Student: The target is a probable glutathione S-transferase-related transmembrane protein from Parvibaculaceae.

Target sequence: MSKNTGAQVDMASADREDLDEILKIDMHRDLDAPRARVFEALTVPEQVAQWWGPAVNMVDGAEVDAKVGGRYIVHMSGENGEDFSMRGKIIELSPPEKLVIEFTRTFDDGSSRSTVLTLTLTEQGEGTRLHLLHTGFANLELRDGFNGGWAHSLQHLADLLAA

Starting minibinder: SLTVEEYRRIYEELVEENRDLVIEFIELGGYSEKQVRFNEFLVELFGAVMERTERALAERDEESAEKYVRYLKIILKVIRRLIASR

This is the structural model for those sequences.
Amino acid sequence: MSKNTGAQVDMASADREDLDEILKIDMHRDLDAPRARVFEALTVPEQVAQWWGPAVNMVDGAEVDAKVGGRYIVHMSGENGEDFSMRGKIIELSPPEKLVIEFTRTFDDGSSRSTVLTLTLTEQGEGTRLHLLHTGFANLELRDGFNGGWAHSLQHLADLLAA
Amino acid sequence: SLTVEEYRRIYEELVEENRDLVIEFIELGGYSEKQVRFNEFLVELFGAVMERTERALAERDEESAEKYVRYLKIILKVIRRLIASR
Repeated sequence: MSKNTGAQVDMASADREDLDEILKIDMHRDLDAPRARVFEALTVPEQVAQWWGPAVNMVDGAEVDAKVGGRYIVHMSGENGEDFSMRGKIIELSPPEKLVIEFTRTFDDGSSRSTVLTLTLTEQGEGTRLHLLHTGFANLELRDGFNGGWAHSLQHLADLLAA
Repeated sequence: SLTVEEYRRIYEELVEENRDLVIEFIELGGYSEKQVRFNEFLVELFGAVMERTERALAERDEESAEKYVRYLKIILKVIRRLIASR
């Protein structure tokens, strides 16, 4: 979906923002660590594997090439015994404040869709305020499923940083 | 704050008043394959939010009903703009 298309039937920026309210995930989390430490947790594969997902023991590993165009992949085991990977490409990397990843998800029927995860870190005292924005979901069921997963993941991240 | 019965009335009026608009939008189609897919996405989203509104009303969940009615209005606003831009 292009926000720059000039067709009169395409979406204006204001309309896109309105629809994003329905389908986006927009979360904040205060973290007891400076931005550099938080950014390390977001980009070092061994640390990513420790906080990503609804339970820490469900992540099989992570691959992160911390550069624009680099891979950002998290391999997971589902509670129902199904393995899957979130496969992403880093489209913006501005340590220690911003990471943007485009994730492409493939469904059982062979179709695929992309979503964009934006993680922004701002200073808050000696700690960090993390802003998580995830957009591009195809429907409300998917958005709601990811919303629960991110809530758990952010708690795990907070726990990792406090250790 | 409004009661479930008041939200049900608002929801039912909103759907009835805009039924022809949504039908017009579906029949209008798109100028391109990309536009057709986007239009289908909007209609599907509208239907999904309708289902959630109906569930919230049946469960007497006023907070969810308010939220989903607001989402319906947002989707309809976008549909109106797309029709008007033809």

Tutor: All structures and binding effects here are computed predictions, not experimental measurements.

Student: The first variant carries F41M, I75V, R81E and L82P. Binder Phe41 and Ile75 rest on target Leu23 and Ile22 respectively, Arg81 pairs with target Asp15, and Leu82 has no steady contact. What happens?

Tutor: Predicted binding is about the same, so the parent sequence stays. The pose shifts, Met41 and Val75 only graze the target, and Glu81 sits near the like charges of target Asp15 and Asp18. These contacts don't explain the tolerance.

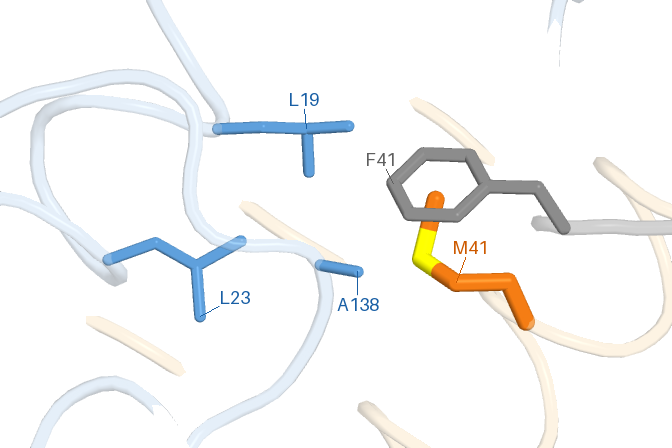
F41M near target Leu19, Leu23 and Ala138, with the old side chain gray, the new one orange and target residues blue. Throughout, dashed lines are the polar contacts of just the one model drawn; the description keeps to bonds found in a majority of the models.

Student: What about Q35N, L42M, R52M and I74F? On the target, Gln35 brushes Val9, Leu42 meets Leu19, Arg52 touches Leu140 and pairs with Asp144, and Ile74 covers Asp18 and Ile22.

Tutor: This is expected to be a much weaker binder, with no reliable placement. Losing the charge at 52 or crowding position 74 could be responsible.

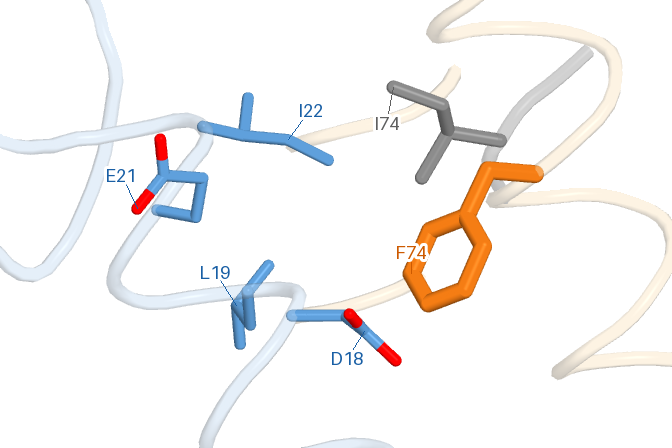
I74F with target Asp18, Leu19, Glu21 and Ile22.

Student: And L45V, R52I, R70K and K77D? Leu45 lies against target Ile22 and Leu140, while Arg52, Arg70 and Lys77 form salt bridges with target Asp144, Glu21 and Asp18.

Tutor: It is far inferior by the score, and its pose is uncertain. Aspartate at 77 would face another acid, and shorter valine may fall short of the hydrophobic patch.

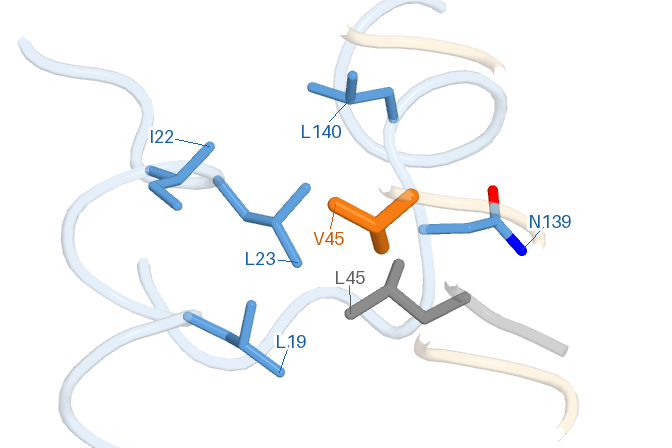
L45V with target Leu19, Ile22, Leu23, Asn139 and Leu140.

Student: How do F41N, L42I, Y71I and I75M fare? The first two old residues touch target Leu23 and Leu19, and the other two share target Ile22.

Tutor: The variant is predicted to bind much more weakly, without a dependable pose. Reshaping so much of the nonpolar face, and adding polar asparagine, plausibly spoils the fit.

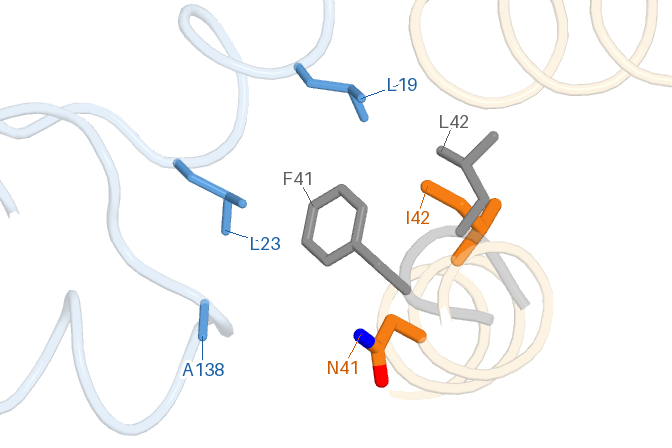
F41N and L42I with target Leu19, Leu23 and Ala138.

Student: Next come F38Q, F41I, I74W and K77S. Phe38 covers target Met11 and Leu19, Phe41 meets target Leu23, and Ile74 and Lys77 both reach target Asp18.

Tutor: A much weaker binder is expected, and no convincing arrangement emerges. Two aromatic contacts and a charge disappear while bulky tryptophan arrives, so the cause could lie with any of them.

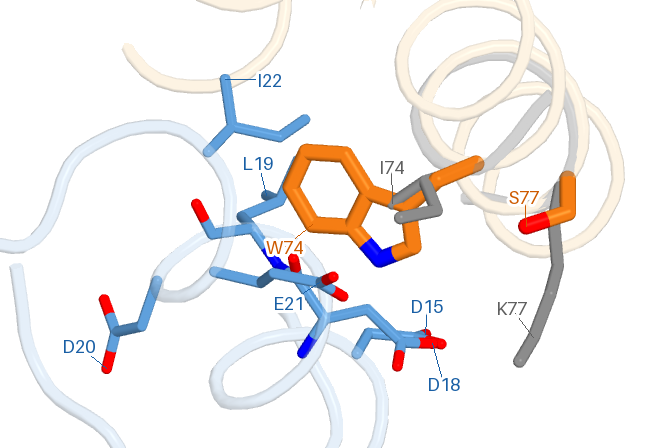
I74W and K77S laid onto the parent's pose, with target Asp15 and Asp18 through Ile22.

Student: What of Q35R, L42M, R70A and S85P? Gln35 grazes target Val9, Leu42 rests on target Leu19, Arg70 pairs with target Glu21, and Ser85 holds nothing steadily.

Tutor: The score hardly moves, and the parent sequence stays. Met42 keeps target Leu19, though binder Val78 loses it, and the other new residues make no lasting contact. The salt bridge from 70 seems dispensable here.

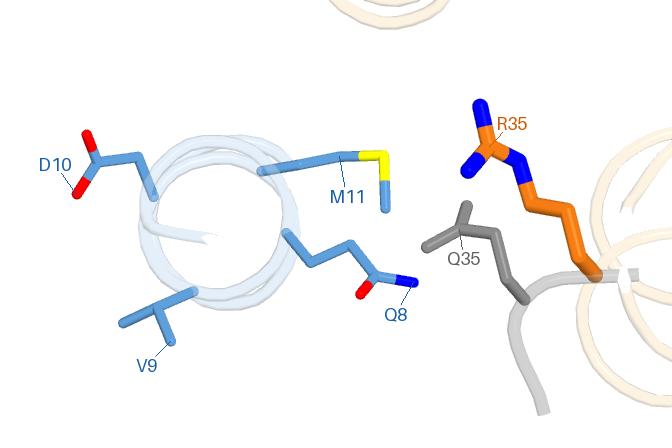
Q35R with target Gln8, Val9, Asp10 and Met11.

Student: Consider Y31F, F38Q, L45R and Y71I. Loop residue Tyr31 has no steady partner, while the others cover target Met11, Leu19, Ile22 and Leu140.

Tutor: Binding is predicted to be weaker, in a different pose. Gln38 moves to target Leu140, and Ile71 touches target Asp18, Glu21 and Ile22. Arg45 hydrogen-bonds to the backbone of target Ile22 and Lys24 but approaches target Arg143. Polar replacements probably suit the original hydrophobic patch poorly.

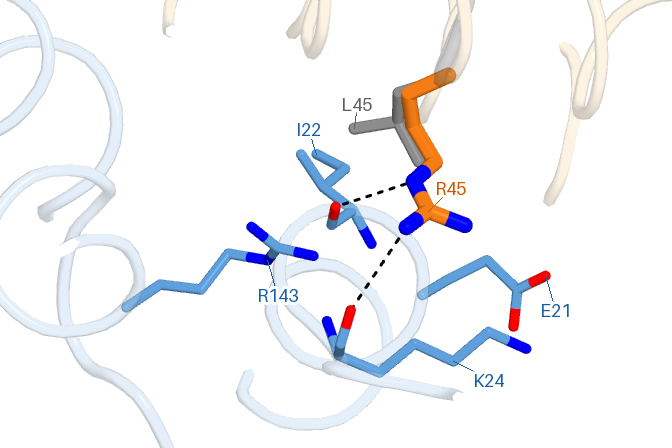
L45R with target Glu21, Ile22, Lys24 and Arg143, the old binder laid onto the new pose.

Student: And K34E, V36I, R60E and V78L? Of these positions, only Val78 has steady contacts, with target Asp15 and Leu19.

Tutor: It is level by the score and isn't carried forward. Leu78 keeps both partners, Glu34 skims target Val9, and binder Phe41 takes over target Leu19 from Leu42. There seems to be room for a slightly larger aliphatic residue at 78.

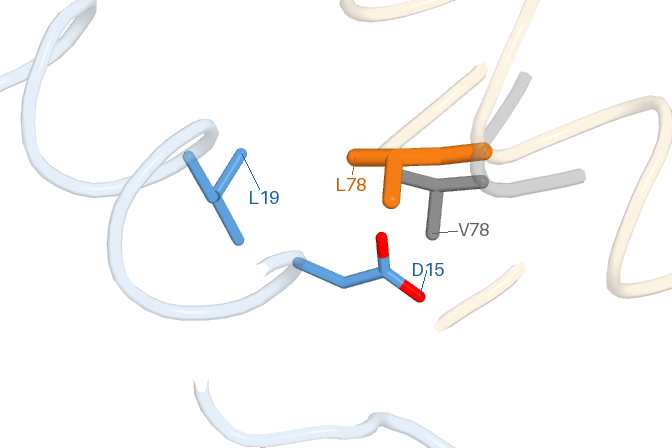
V78L with target Asp15 and Leu19.

Student: What follows from L42A, Y71M, R81L and S85T? Leu42, Tyr71 and Arg81 engage target Leu19, Ile22 and Asp15, respectively, and Ser85 has no regular partner.

Tutor: Much weaker binding is predicted, and the pose shifts. Ala42 scarcely reaches target Leu19, Met71 keeps target Ile22, and Leu81 and Thr85 meet target Met11. Since R81E was tolerated, thinner packing at 42 or 71 seems a likelier cause than the lost salt bridge.

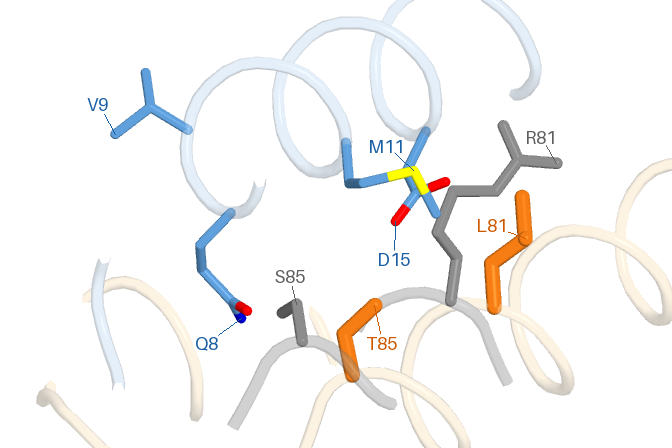
R81L and S85T with target Gln8, Val9, Met11 and Asp15.

Student: Take K34Y, F38P, F41M and R52D. Lys34 lacks steady contacts, the phenylalanines cover target Met11, Leu19 and Leu23, and Arg52 holds target Leu140 and Asp144.

Tutor: That variant is inferior by the score. In a shifted pose, all the new residues merely skim the target. Proline may disturb the second helix, and Asp52 cannot replace the salt bridge.

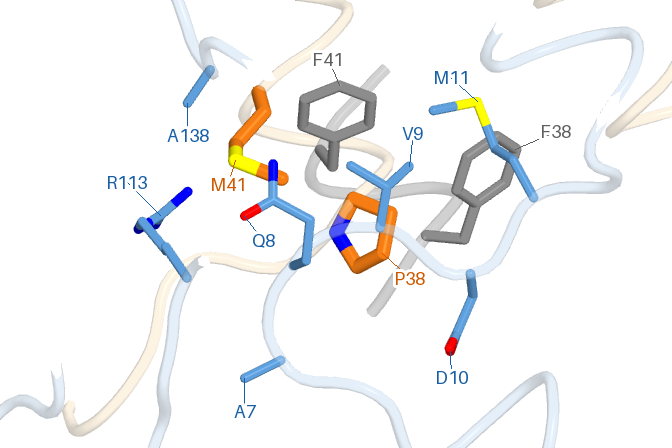
F41M and F38P with target Ala7 through Met11, Arg113 and Ala138.

Student: How about Q35N, R52P, R70W and Y71Q? On the target, the old residues touch Val9 lightly, Leu140 and Asp144, Glu21, and Ile22, in that order.

Tutor: Expect a much weaker binder. Trp70 and Gln71 still lie against target Glu21 and Ile22, and binder Arg37 gains a hydrogen bond to target Thr5. However, Pro52 loses its partners and binder Phe41 leaves target Leu23. Proline within the helix is a plausible contributor.

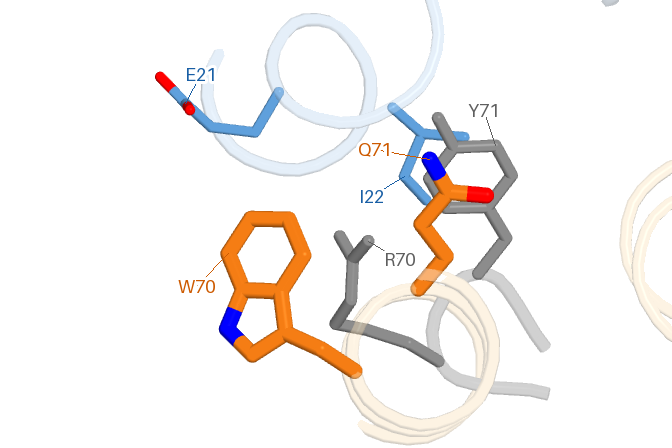
Y71Q and R70W with target Glu21 and Ile22.

Student: Now R9E, L42V, A48S and K77R. Binder Arg9 and Ala48 have no steady contact, Leu42 rests on target Leu19, and Lys77 pairs with target Asp18.

Tutor: This variant is predicted to bind more tightly and becomes the parent sequence. Arg77 keeps the salt bridge, Val42 grazes target Leu19, and Ser48 brushes target Leu140 and Glu141. As the pose shifts, binder Phe38, Phe41 and Val78 gain target Asp15, Leu19 and Asp18, respectively. Better seating may explain the gain, though no mutation can be credited alone.

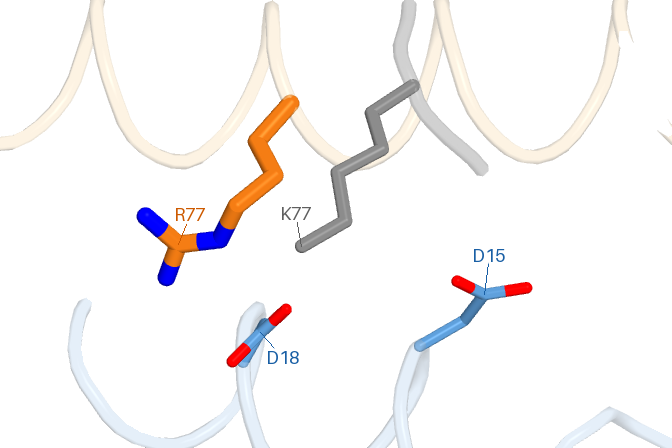
K77R with target Asp15 and Asp18.

Student: What about F38W, L45A, R77Q and L82F? On the target, Phe38 covers Met11, Asp15 and Leu19, Leu45 spans Ile22, Leu23 and Leu140, Arg77 pairs with Asp18, and Leu82 grazes Asp15.

Tutor: By the score, it is far inferior. Trp38 trades target Met11 for Arg16, Ala45 only skims target Leu140, and Gln77 and Phe82 hold nothing steadily. Lost hydrophobic bulk at 45 and lost charge at 77 probably both hurt.

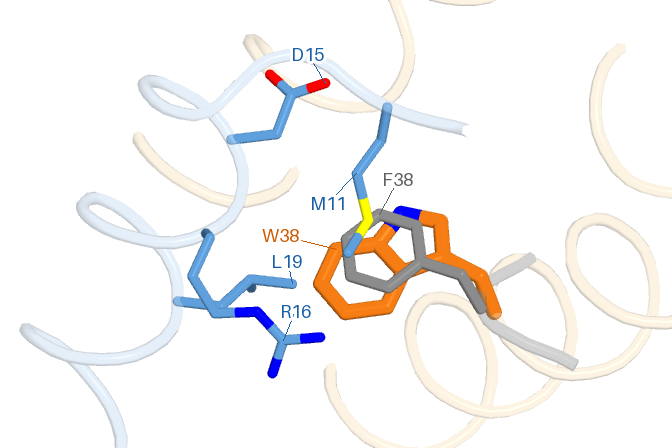
F38W with target Met11, Asp15, Arg16 and Leu19.

Student: And F41R, S48G, V49T and R52K? Phe41 covers target Leu19 and Leu23, Ser48 and Val49 brush target Leu140, and Arg52 pairs with target Asp144.

Tutor: Predicted binding is much weaker. Lys52 preserves the salt bridge and Thr49 the light touch, but Arg41 and Gly48 lose contact. A charge likely suits those leucines badly, and glycine may loosen the helix.

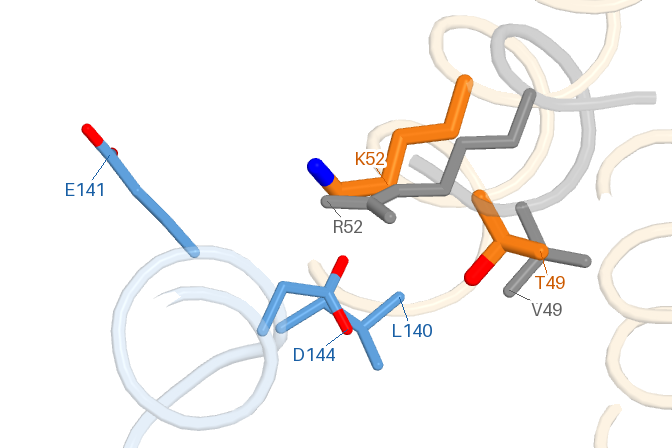
R52K and V49T with target Leu140, Glu141 and Asp144.

Student: What happens with T3S, E16R, S48A and R52Y? Binder Thr3 and Glu16 have no steady partners, Ser48 grazes target Leu140 and Glu141, and Arg52 holds target Leu140 and Asp144.

Tutor: It is expected to be a weaker binder. Tyr52 keeps target Leu140 without the salt bridge, Ala48 loses contact, and binder Phe38 leaves target Asp15. Packing alone may be insufficient at 52.

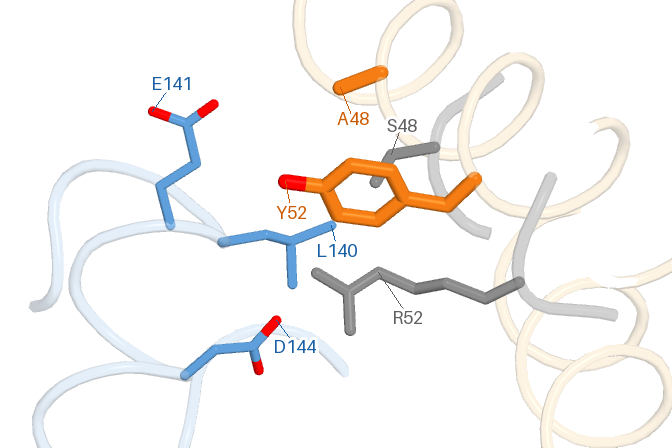
R52Y and S48A with target Leu140, Glu141 and Asp144.

Student: How do N18F, K67E, R70K and K73R fare? None of these binder positions steadily touches the target in the parent sequence.

Tutor: The variant is superior by the score and becomes the parent sequence. Lys70 pairs with target Glu21, while the others still make no steady contact. Binder Phe41 loosens on target Leu19, and Val78 loses target Asp15. The salt bridge may help, but R70A was tolerated earlier, so indirect effects are also possible.

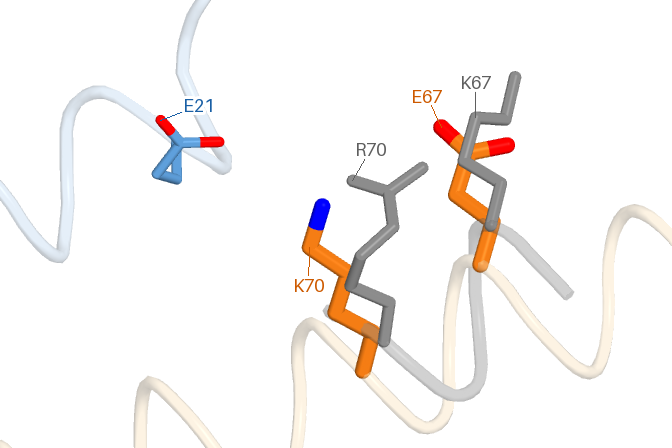
R70K and K67E with target Glu21.

Student: Consider F41L, E44A, S48M and I74L. On the target, Phe41 skims Leu19, Leu23 and Ala138, Glu44 grazes Ser2, Ser48 brushes Leu140 and Glu141, and Ile74 covers Asp18, Glu21 and Ile22.

Tutor: It is predicted to bind far more weakly. Leu41 and Ala44 lose their light contacts, yet Leu74 keeps its partners, Met48 settles against target Asn139, Leu140 and Glu141, and binder Arg81 hydrogen-bonds to the backbone of target Ala14. The contacts don't explain so large a drop.

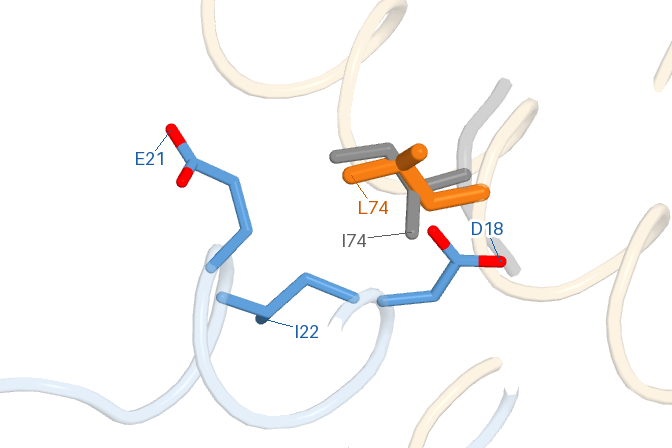
I74L with target Asp18, Glu21 and Ile22.

Student: And I74R, I75D, V78R and R81Y? The three aliphatic residues cover target Asp18, Leu19, Glu21 and Ile22, while Arg81 touches target Ala14 and pairs with Asp15 and Asp18.

Tutor: This is expected to be a much weaker binder, with no trustworthy pose. Charges probably disrupt the third helix's packing against target Leu19 and Ile22.

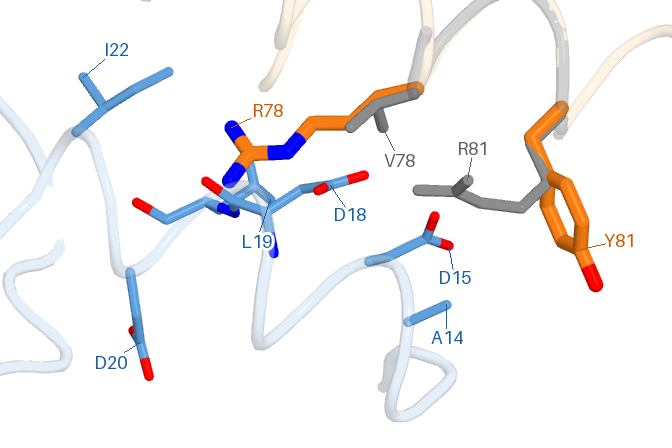
V78R and R81Y laid onto the parent's pose, with target Ala14, Asp15, Asp18, Leu19, Asp20 and Ile22.

Student: Which design is best overall?

Tutor: The one combining R9E, L42V, A48S and K77R with N18F, K67E, R70K and K73R. It is far superior to the start by the score, and its interface is predicted with confidence.

Final sequence: SLTVEEYREIYEELVEEFRDLVIEFIELGGYSEKQVRFNEFVVELFGSVMERTERALAERDEESAEEYVKYLRIILRVIRRLIASR

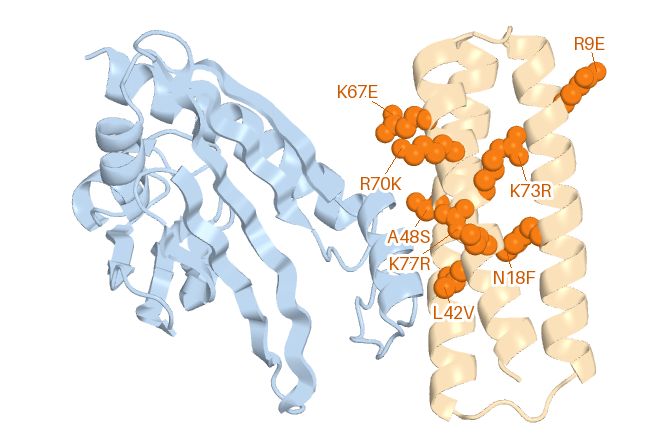
The final complex, with the target pale blue, the binder pale orange and side chains that differ from the start as orange spheres.

Student: What does this target want from a binder?

Tutor: The predictions favor a hydrophobic face on the second and third helices, bordered by positive charges. Binder Phe38 covers target Val9, Met11, Asp15 and Leu19, and Leu45 spans target Ile22, Leu23 and Leu140. Aromatic Tyr71 and aliphatic Ile74 and Ile75 gather around target Ile22, while Val78 meets target Asp18 and Leu19.

For the target's acids, they favor long basic side chains: binder Arg52 for Asp144, Lys70 for Glu21, Arg77 for Asp18, and Arg81 for Asp15 and Asp18. Positions 70 and 81 appear more forgiving than 52 and 77.

They disfavor polar or charged residues at binder positions 38, 41, 45 and 74, a smaller residue at 45, and proline at 38 or 52. Because the mutations came in groups, each preference remains an inference.